The target is a flavodoxin-like domain-containing protein from an Asgard group archaeon.

Target sequence: MLNLKVLVAYSTRTNNTKIIAEAIYGEIEFKKEIRKIEELDNLDGYELIFFGFPIESYGPNQEVKDFLKEHSANKKIALFITHGSPEYSDFLAPWLEESKKCLDGSTELLGLFNCQGDVAQFVIDSMSKSDSPTLRYFAQESSKIKGQPDETRINKAKDFANEILNKVI

Starting minibinder sequence: MTELEEKAIKKLRDEGPEYSEDIARIQYAVIDAYESGVSEEKAEKVLKKGLDALGEILEEAVEEELEKMKQ

Structure prediction before any mutation:
Amino acid sequence: MLNLKVLVAYSTRTNNTKIIAEAIYGEIEFKKEIRKIEELDNLDGYELIFFGFPIESYGPNQEVKDFLKEHSANKKIALFITHGSPEYSDFLAPWLEESKKCLDGSTELLGLFNCQGDVAQFVIDSMSKSDSPTLRYFAQESSKIKGQPDETRINKAKDFANEILNKVI
Amino acid sequence: MTELEEKAIKKLRDEGPEYSEDIARIQYAVIDAYESGVSEEKAEKVLKKGLDALGEILEEAVEEELEKMKQ
């Protein structure tokens, strides 16, 4: 019988990733912690790490990249990634692959979850006032995804958490 | 906006995923500015400048798509 200690580690800028991190955290019935990566010196002392971040520049931001490069070796990691695209988009695969490349070669990647999140309102507002008719149209499309991640995405994140936990127990 | 223009824009949205990521990049650049203590005025300039540049790129892409549709 394993005595697991589980970490939910995340970086969040506009709250999308935090929502998913909290959903995963709530599913864990083992000893657990939830931390922003700024609060961590490393990933030591955990048998399983859920690690999450938003796509910021066709992949994770530089702080996330550096943290994973330095601290992911010999860890068991499950990724959860938020973005602005529908989950079935063929365009996501390269961005998700860039995220996996941030892991050390010795990392055991147990799985990857991704979901749609919101664009910040101040951006939508500014796009809606743009001289570009195309950006104004995109502002309307971005408004349609307000409320993401929704309950469906939250429930899928919980299913993911249970799937990953089953792999290590 | 014409019906043909709307078709071109929808095609760019559906076939040009990098534009939604470009919007995200602008968003995070502005958030970085706010968090680093740059004035609200400068952060708003970053947002406007980024969106103006993206808007110009998008309008050029729409014009190219419209030309294809006329052939």

All structures and binding effects described here are computational predictions, not experimental measurements.

## Variant 1: Glu21 and Leu51

Binder Glu21, which lies against target Trp95 from helix 2, becomes Met. Binder Leu51, which rests on target Ser126, Met127 and Leu135 from helix 3, becomes Ser. With these mutations introduced, predicted affinity rises, and this variant becomes the parent sequence.

Met21 keeps Trp95 and also reaches target Ile55 and His83, while Ser51 only grazes the old leucine's partners. A flexible, uncharged side chain probably suits this largely nonpolar patch better than a carboxylate, though the two mutations are not tested separately.

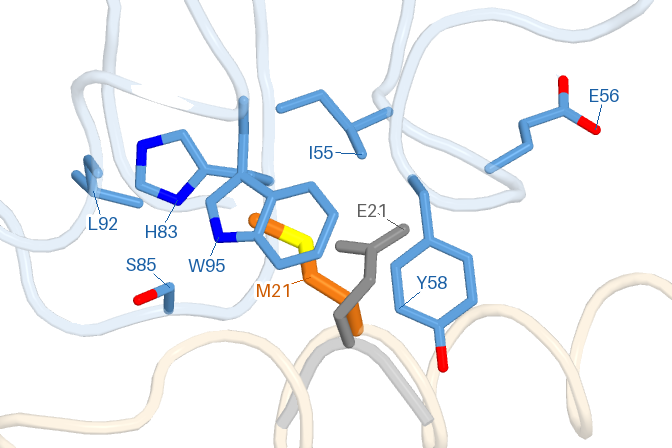
Glu21 to Met, with the old side chain in gray, the new one in orange, and target residues including Ile55, His83 and Trp95 in blue. Throughout, dashed lines are the polar contacts of just the one model drawn; some don't hold up in repeat predictions, and the text doesn't count them.

## Variant 2: Leu54

Binder Leu54, in helix 3, touches target Leu135 and is mutated to Phe. As far as predicted binding goes, the change is detrimental, so the leucine stays.

The ring adds target Met127 and Phe138, but binder Glu15, Glu18 and Ser20 lose their hold on target Phe91, Trp95 and Ser85. Making room for it may shift the binder, trading local packing for losses elsewhere.

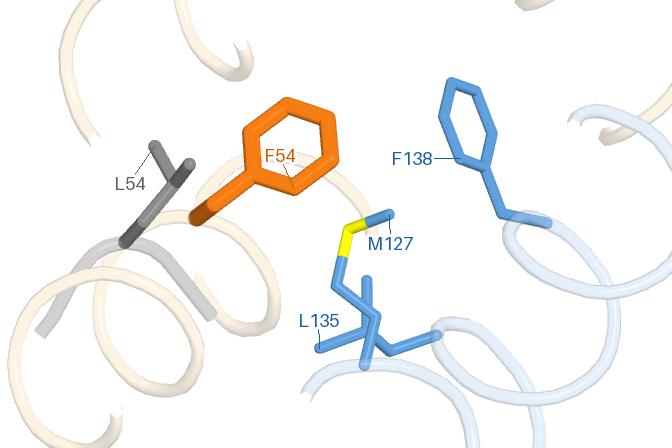
Leu54 to Phe beside target Met127, Leu135 and Phe138.

## Variant 3: Asp14 and Ile23

Binder Asp14 and Ile23 both become Asn. Asp14, in helix 1, only brushes target Ser89 and Phe91, whereas Ile23, in helix 2, sits among target Val119, Met127 and Phe138. The variant is predicted to bind far less tightly than the parent sequence and is dropped.

No reliable bound structure emerges. Placing a polar amide in the hydrophobic site around position 23 is the likelier cause, although Asn14 may contribute.

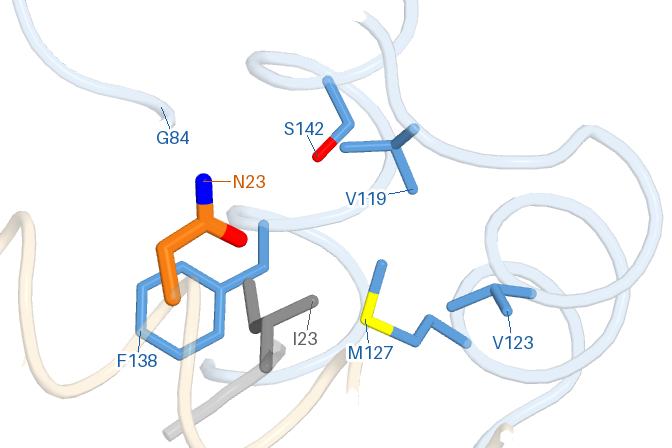
Ile23 to Asn among target Val119, Val123, Met127 and Phe138.

## Variant 4: Asp14 and Gln27

The binder's peripheral Asp14 becomes Ile, and Gln27 in helix 2 becomes Met. The glutamine hydrogen-bonds to the backbone of target Ala120 and leans on that residue and Val123. Once these mutations are introduced, the modelled interaction weakens sharply, and neither is kept.

Ile14 hardly reaches target Phe91. Met27 finds target Val119, Val123 and Met127 but gives up the hydrogen bond, which extra hydrophobic contact may be unable to replace.

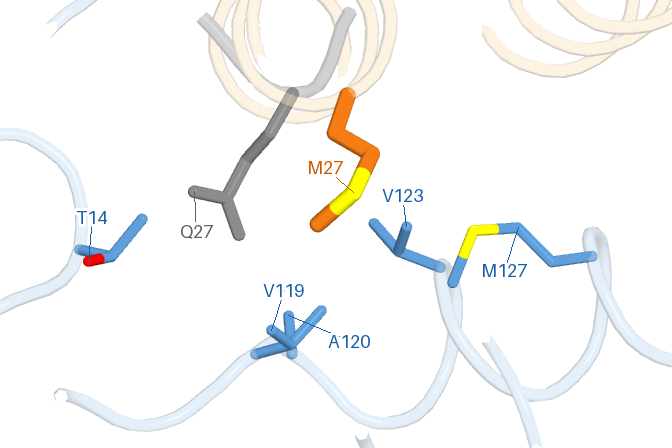
Gln27 to Met near target Val119, Ala120, Val123 and Met127.

## Variant 5: Met1 and Arg25

Binder Met1, in glancing contact with target Pro133, becomes Gln, and Arg25, which lies along target Ser57 and Tyr58 from helix 2, becomes Tyr. With this pair, affinity is expected to decrease greatly, so the parent sequence stands.

The binder cannot be placed with confidence. Since Met1 is so marginal, one suspects that a rigid ring fits poorly where the flexible arginine lay.

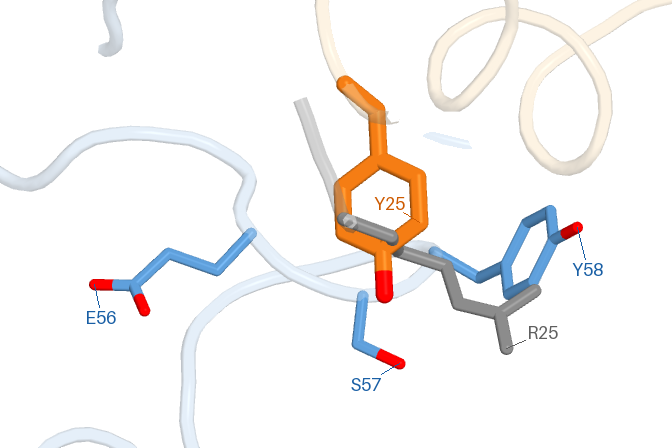
Arg25 to Tyr, laid onto the earlier design's pose, with target Glu56, Ser57 and Tyr58.

## Variant 6: Gly55

Binder Gly55, in helix 3 and just within reach of target Ser132 and Leu135, becomes Thr. The affinity prediction points down, and glycine is retained.

Threonine adds only a faint contact with target Ser130. The contacts lost with Phe54 disappear again, while binder Met1 and Glu6 settle on target Tyr137. This hints that added bulk on this stretch of helix 3 tilts the binder.

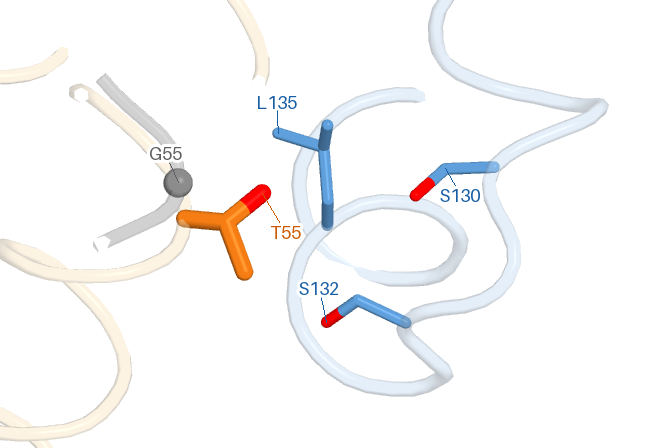
Gly55 to Thr facing target Ser130, Ser132 and Leu135.

## Variant 7: Arg13 and Ser51

Binder Arg13, which lies across target Phe138 and Glu141 from helix 1, becomes Leu, and the loosely engaged Ser51 reverts to Leu. With both introduced, predicted affinity holds about steady, and the parent sequence is unchanged.

Leu13 keeps the arginine's partners, and Leu51 regains target Ser126, Met127 and Leu135. Unless the two effects cancel, position 51 tolerates either residue, which would point to Met21 as the source of the earlier gain.

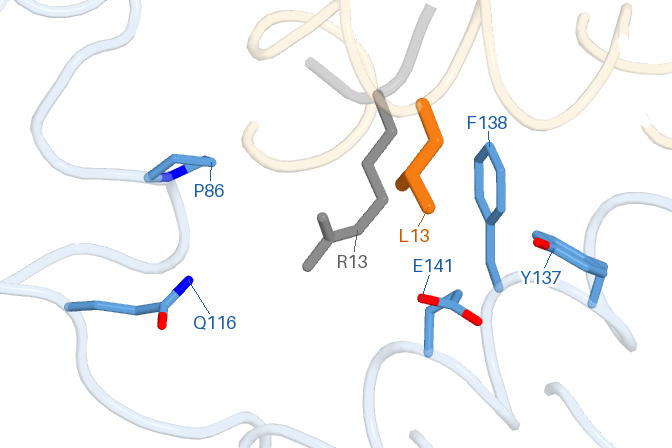
Binder Arg13 to Leu near target Pro86, Tyr137, Phe138 and Glu141.

## Variant 8: Tyr28 and Leu47

Binder Tyr28, in helix 2 against target Arg13, Pro54 and Glu56, becomes Phe. Binder Leu47, in helix 3 against target Phe122, Val123 and Ser126, becomes Ile. The complex is predicted to be much less tight than that of the parent sequence, and both mutations are discarded.

There is no dependable structure to inspect. The tyrosine hydroxyl may matter among charged neighbours, or a β-branched isoleucine may fit the leucine's place badly.

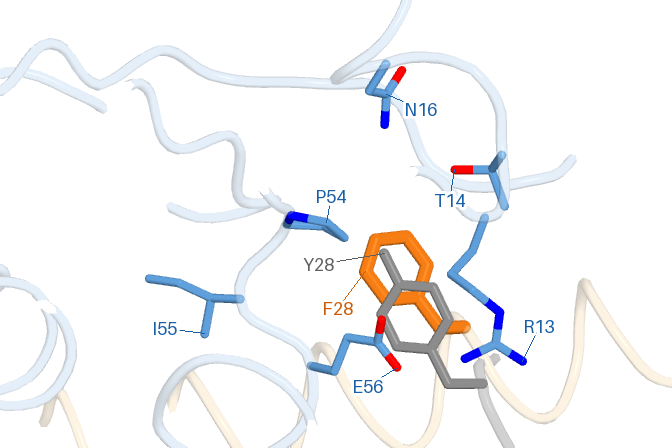
Tyr28 to Phe, superimposed on the earlier design's pose, with target Arg13, Pro54 and Glu56.

## Variant 9: Ile9

Binder Ile9, in helix 1, contacts target Thr134 and Tyr137 and is mutated to Met. Once it is introduced, the computed interaction strengthens, and Met9 joins the parent sequence.

Methionine keeps both partners and extends to target Pro133, which binder Glu59 relinquishes. This single mutation earns the credit, probably because a longer, unbranched chain lies more easily along the start of the target helix.

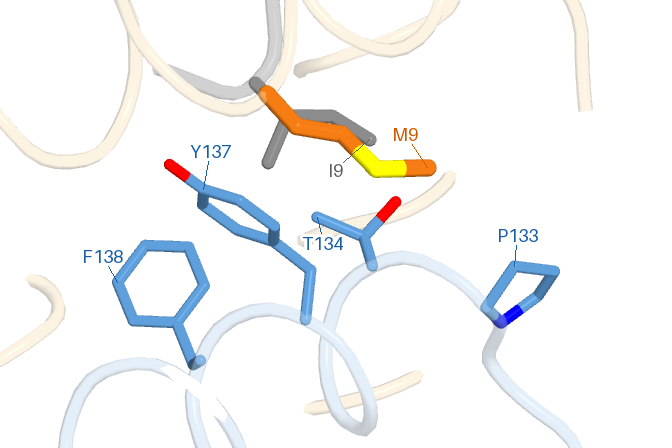
Ile9 to Met against target Pro133, Thr134 and Tyr137.

## Variant 10: Glu18 and Ile23

In binder helix 2, Glu18, resting on target Trp95, becomes Met, and Ile23, touching target Met127 and Phe138, becomes Trp. In this case affinity is expected to fall steeply, and neither mutation goes forward.

Met18 all but leaves Trp95. Trp23 meets target Val119, Met127 and Ser142 but loses Phe138, as does binder Tyr19. Binder Arg13 gains a salt bridge to target Glu141 yet approaches the like-charged Lys144. The indole may be too large for its site.

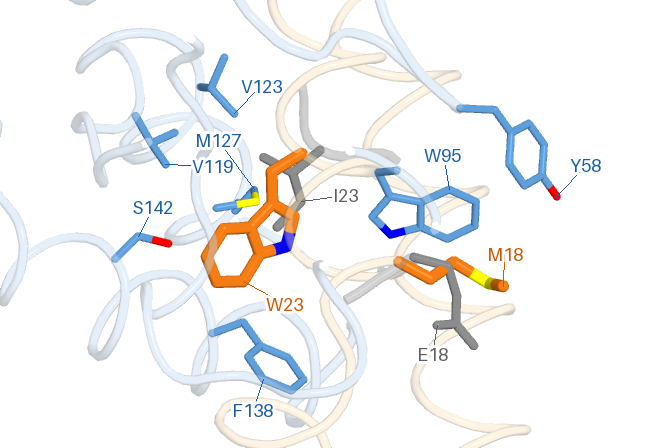
Ile23 to Trp and Glu18 to Met, with target Trp95, Val119, Met127, Phe138 and Ser142.

## Variant 11: Arg13 and Ile23

Methionine replaces both binder Arg13, now spanning target Pro86, Tyr137, Phe138 and Glu141, and binder Ile23, against target Met127 and Phe138. The prediction is for much lower affinity, so the parent sequence is kept.

The binding mode is uncertain. Because a variant with Leu13 was tolerated, suspicion falls on position 23, where shape may matter as much as hydrophobicity.

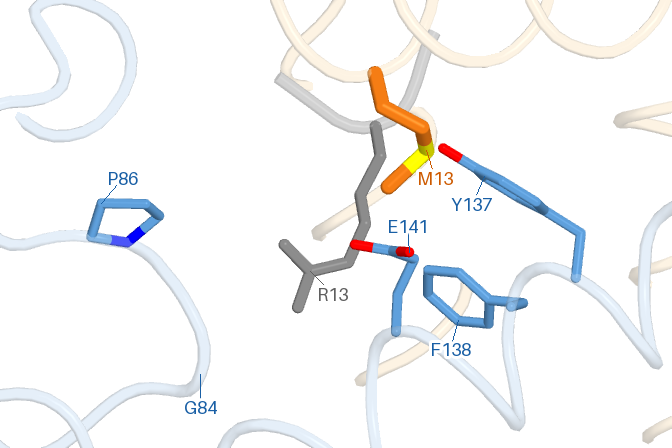
Binder Arg13 to Met with target Pro86, Tyr137, Phe138 and Glu141.

## Variant 12: Leu54 and Leu58

In binder helix 3, Leu54 becomes Val and Leu58 becomes Ile. Both leucines touch target Leu135, and Leu58 also covers target Thr134 and Phe138. With these substitutions, predicted affinity drops a long way, and the leucines remain.

No trustworthy complex is obtained. Both replacements are β-branched, which could cost helix stability as well as reach toward the target.

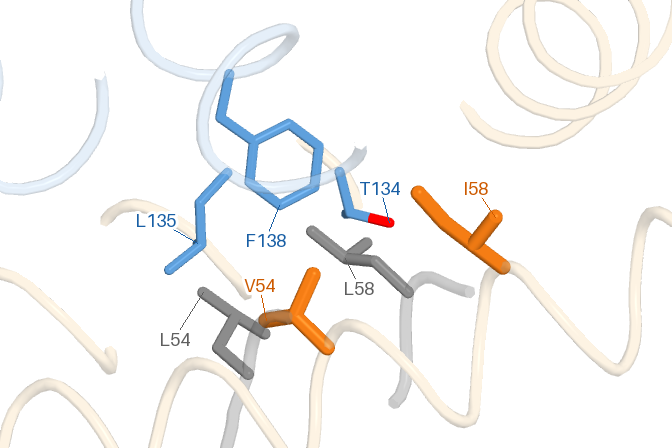
Leu58 to Ile and Leu54 to Val beside target Thr134, Leu135 and Phe138.

## Variant 13: Leu12 and Tyr28

Binder Leu12, which skims target Thr134 and Phe138 from helix 1, becomes Phe. Binder Tyr28, against target Arg13, Pro54 and Glu56, becomes Trp. For predicted binding the pair is severely detrimental, and it is set aside.

The binder's position is unresolved, so contacts offer no explanation. Either larger side chain might crowd the interface, and Trp28, like Phe28, lacks the tyrosine hydroxyl.

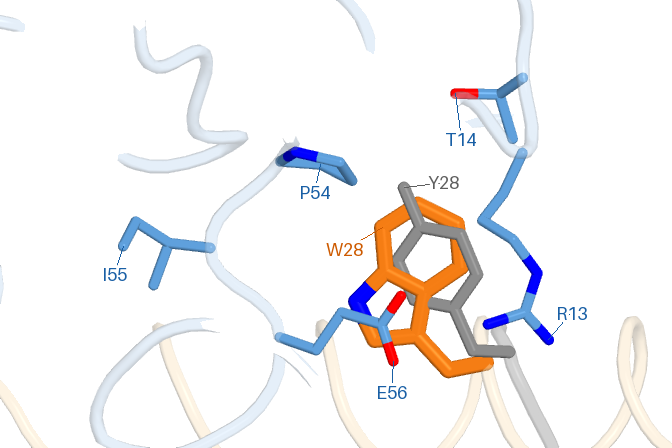
Tyr28 to Trp near target Arg13, Pro54 and Glu56.

## Variant 14: Met9 and Val30

Binder Met9, lying over target Pro133, Thr134 and Tyr137, becomes Asn, and Val30, which touches target Phe122 from helix 2, becomes Leu. This variant is modelled as binding much less tightly than the parent sequence and is not retained.

It yields no convincing arrangement on the target. A short, polar asparagine plausibly forfeits the packing that methionine supplied, though Leu30 could share the blame.

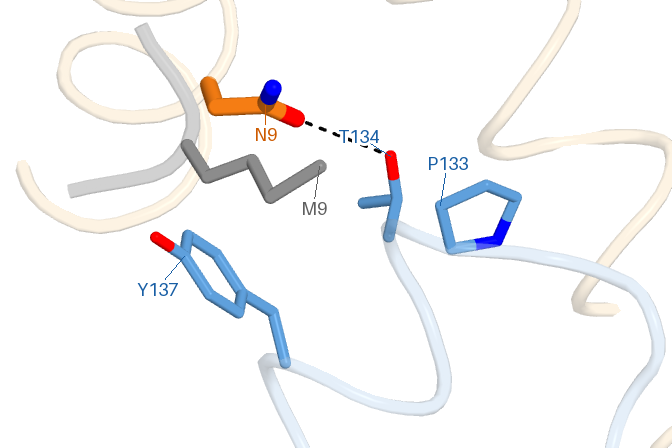
Met9 to Asn with target Pro133, Thr134 and Tyr137.

## Variant 15: Arg13 and Ile31

Binder Arg13, against target Pro86, Tyr137, Phe138 and Glu141, becomes Phe. Binder Ile31, in helix 2 and lightly touching target Arg13, Thr14 and Phe122, becomes Ser. Once both are in place, the predicted interaction weakens greatly, and the parent sequence stands.

Phe13 retains only Phe138 and Glu141, and Ser31 makes no lasting contact. Binder Asp22 also loses its hydrogen bond to target Tyr58. Reduced coverage at either mutated site may outweigh the contacts gained elsewhere.

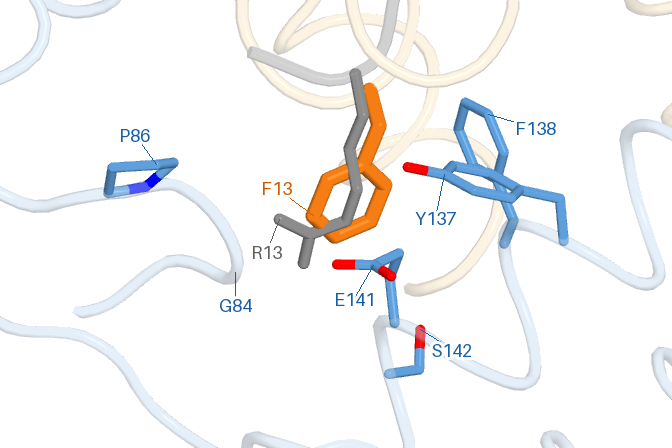
Binder Arg13 to Phe among target Pro86, Tyr137, Phe138 and Glu141.

## Variant 16: Glu18 and Ala24

In binder helix 2, Glu18, on target Trp95, becomes Gln, and Ala24, which scarcely reaches target Ile55 and Glu56, becomes Met. With this pair, affinity is expected to increase, and both enter the parent sequence.

Gln18 stays on Trp95, while Met24 extends to target Gly84 and Val119. Binder Tyr28 gains a backbone hydrogen bond with target Arg13, although contacts with target Tyr58 are lost. Methionine probably fills space that alanine left empty, but removing the charge at position 18 may also help.

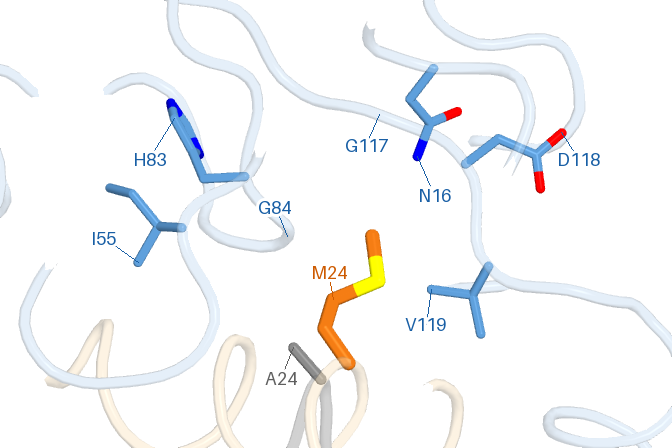
Ala24 to Met among target Ile55, His83, Gly84 and Val119.

## Variant 17: Gln18

Binder Gln18, resting on target Trp95, becomes Met. The affinity prediction moves down, so glutamine stays.

Met18 still touches Trp95, so the local contacts do not explain the loss. Amid rearrangements elsewhere, binder Tyr28 loses its backbone hydrogen bond with target Arg13. Position 18 may simply suit a polar side chain better.

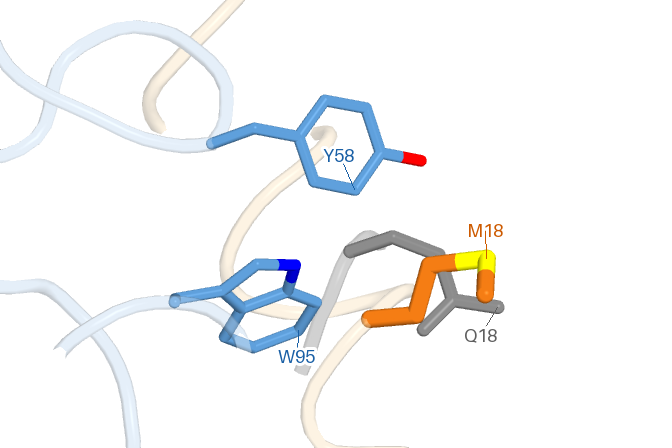
Gln18 to Met beside target Tyr58 and Trp95.

## Variant 18: Pro17 and Ile23

Binder Pro17, early in helix 2 and against target Phe91 and Trp95, becomes Val. Binder Ile23, among target Val119, Met127 and Phe138, becomes Leu. With these introduced, predicted affinity falls sharply, and neither is adopted.

The bound geometry is too uncertain to read. Proline may both start the helix and fit the aromatic rings, while leucine's different branching may not suit position 23.

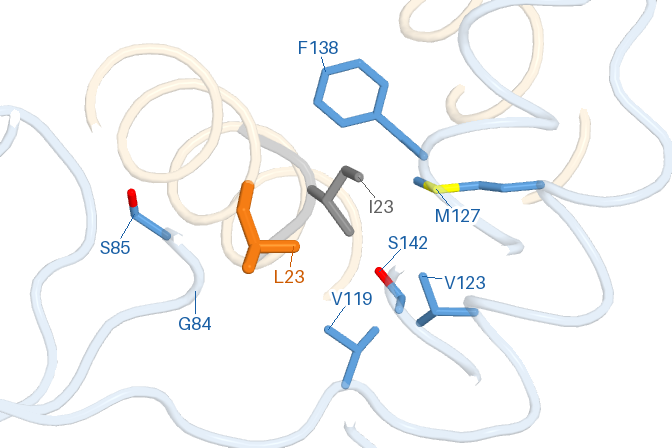
Ile23 to Leu, overlaid on the earlier design's pose, with target Val119, Met127 and Phe138.

## What the predictions favor

The best design is variant 16, which is predicted to bind far better than the starting sequence. It carries Ile9 to Met, Glu18 to Gln, Glu21 to Met, Ala24 to Met and Leu51 to Ser.

Final sequence: MTELEEKAMKKLRDEGPQYSMDIMRIQYAVIDAYESGVSEEKAEKVLKKGSDALGEILEEAVEEELEKMKQ

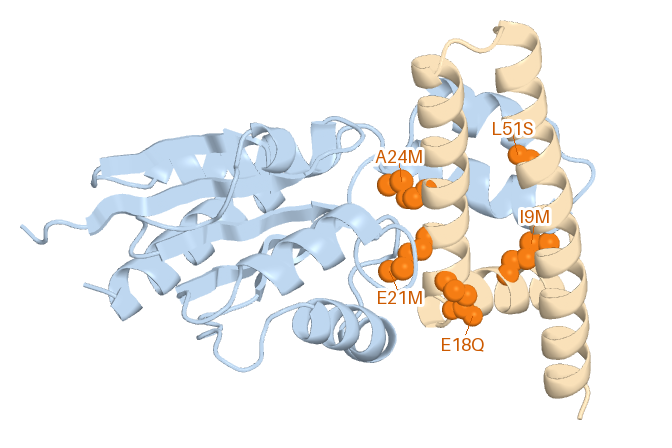
The whole final complex, with the target in pale blue, the binder in pale orange, and side chains that differ from the start as orange spheres.

The predictions favor flexible hydrophobic side chains where the target leaves room: binder Met9 over target Pro133, Thr134 and Tyr137, Met21 against target Ile55, His83 and Trp95, and Met24 toward target Gly84 and Val119. Only Met9 was introduced alone. At binder position 18, beside target Trp95, glutamine does better than methionine.

They also favor preserving the binder's hydrophobic fit, with Ile23 among target Val119, Met127 and Phe138, Pro17 on target Phe91 and Trp95, Val30 and Leu47 on target Phe122, and Leu54 and Leu58 on target Leu135. Binder Arg25, Gln27 and Tyr28 appear to suit the neighbouring target loops, although most of this evidence comes from paired mutations. The best design also retains binder Arg13 across target Tyr137, Phe138 and Glu141, along with untested polar links: a salt bridge from binder Asp32 to target Arg13, and hydrogen bonds from binder Glu59 to target Ser132 and Thr134.

The predictions argue against added bulk at binder positions 54 and 55, β-branched substitutes for the helix 3 leucines, and replacing Ile23 or Tyr28, even with close chemical relatives. A larger side chain seems to help only where it fits without unsettling the rest of the interface.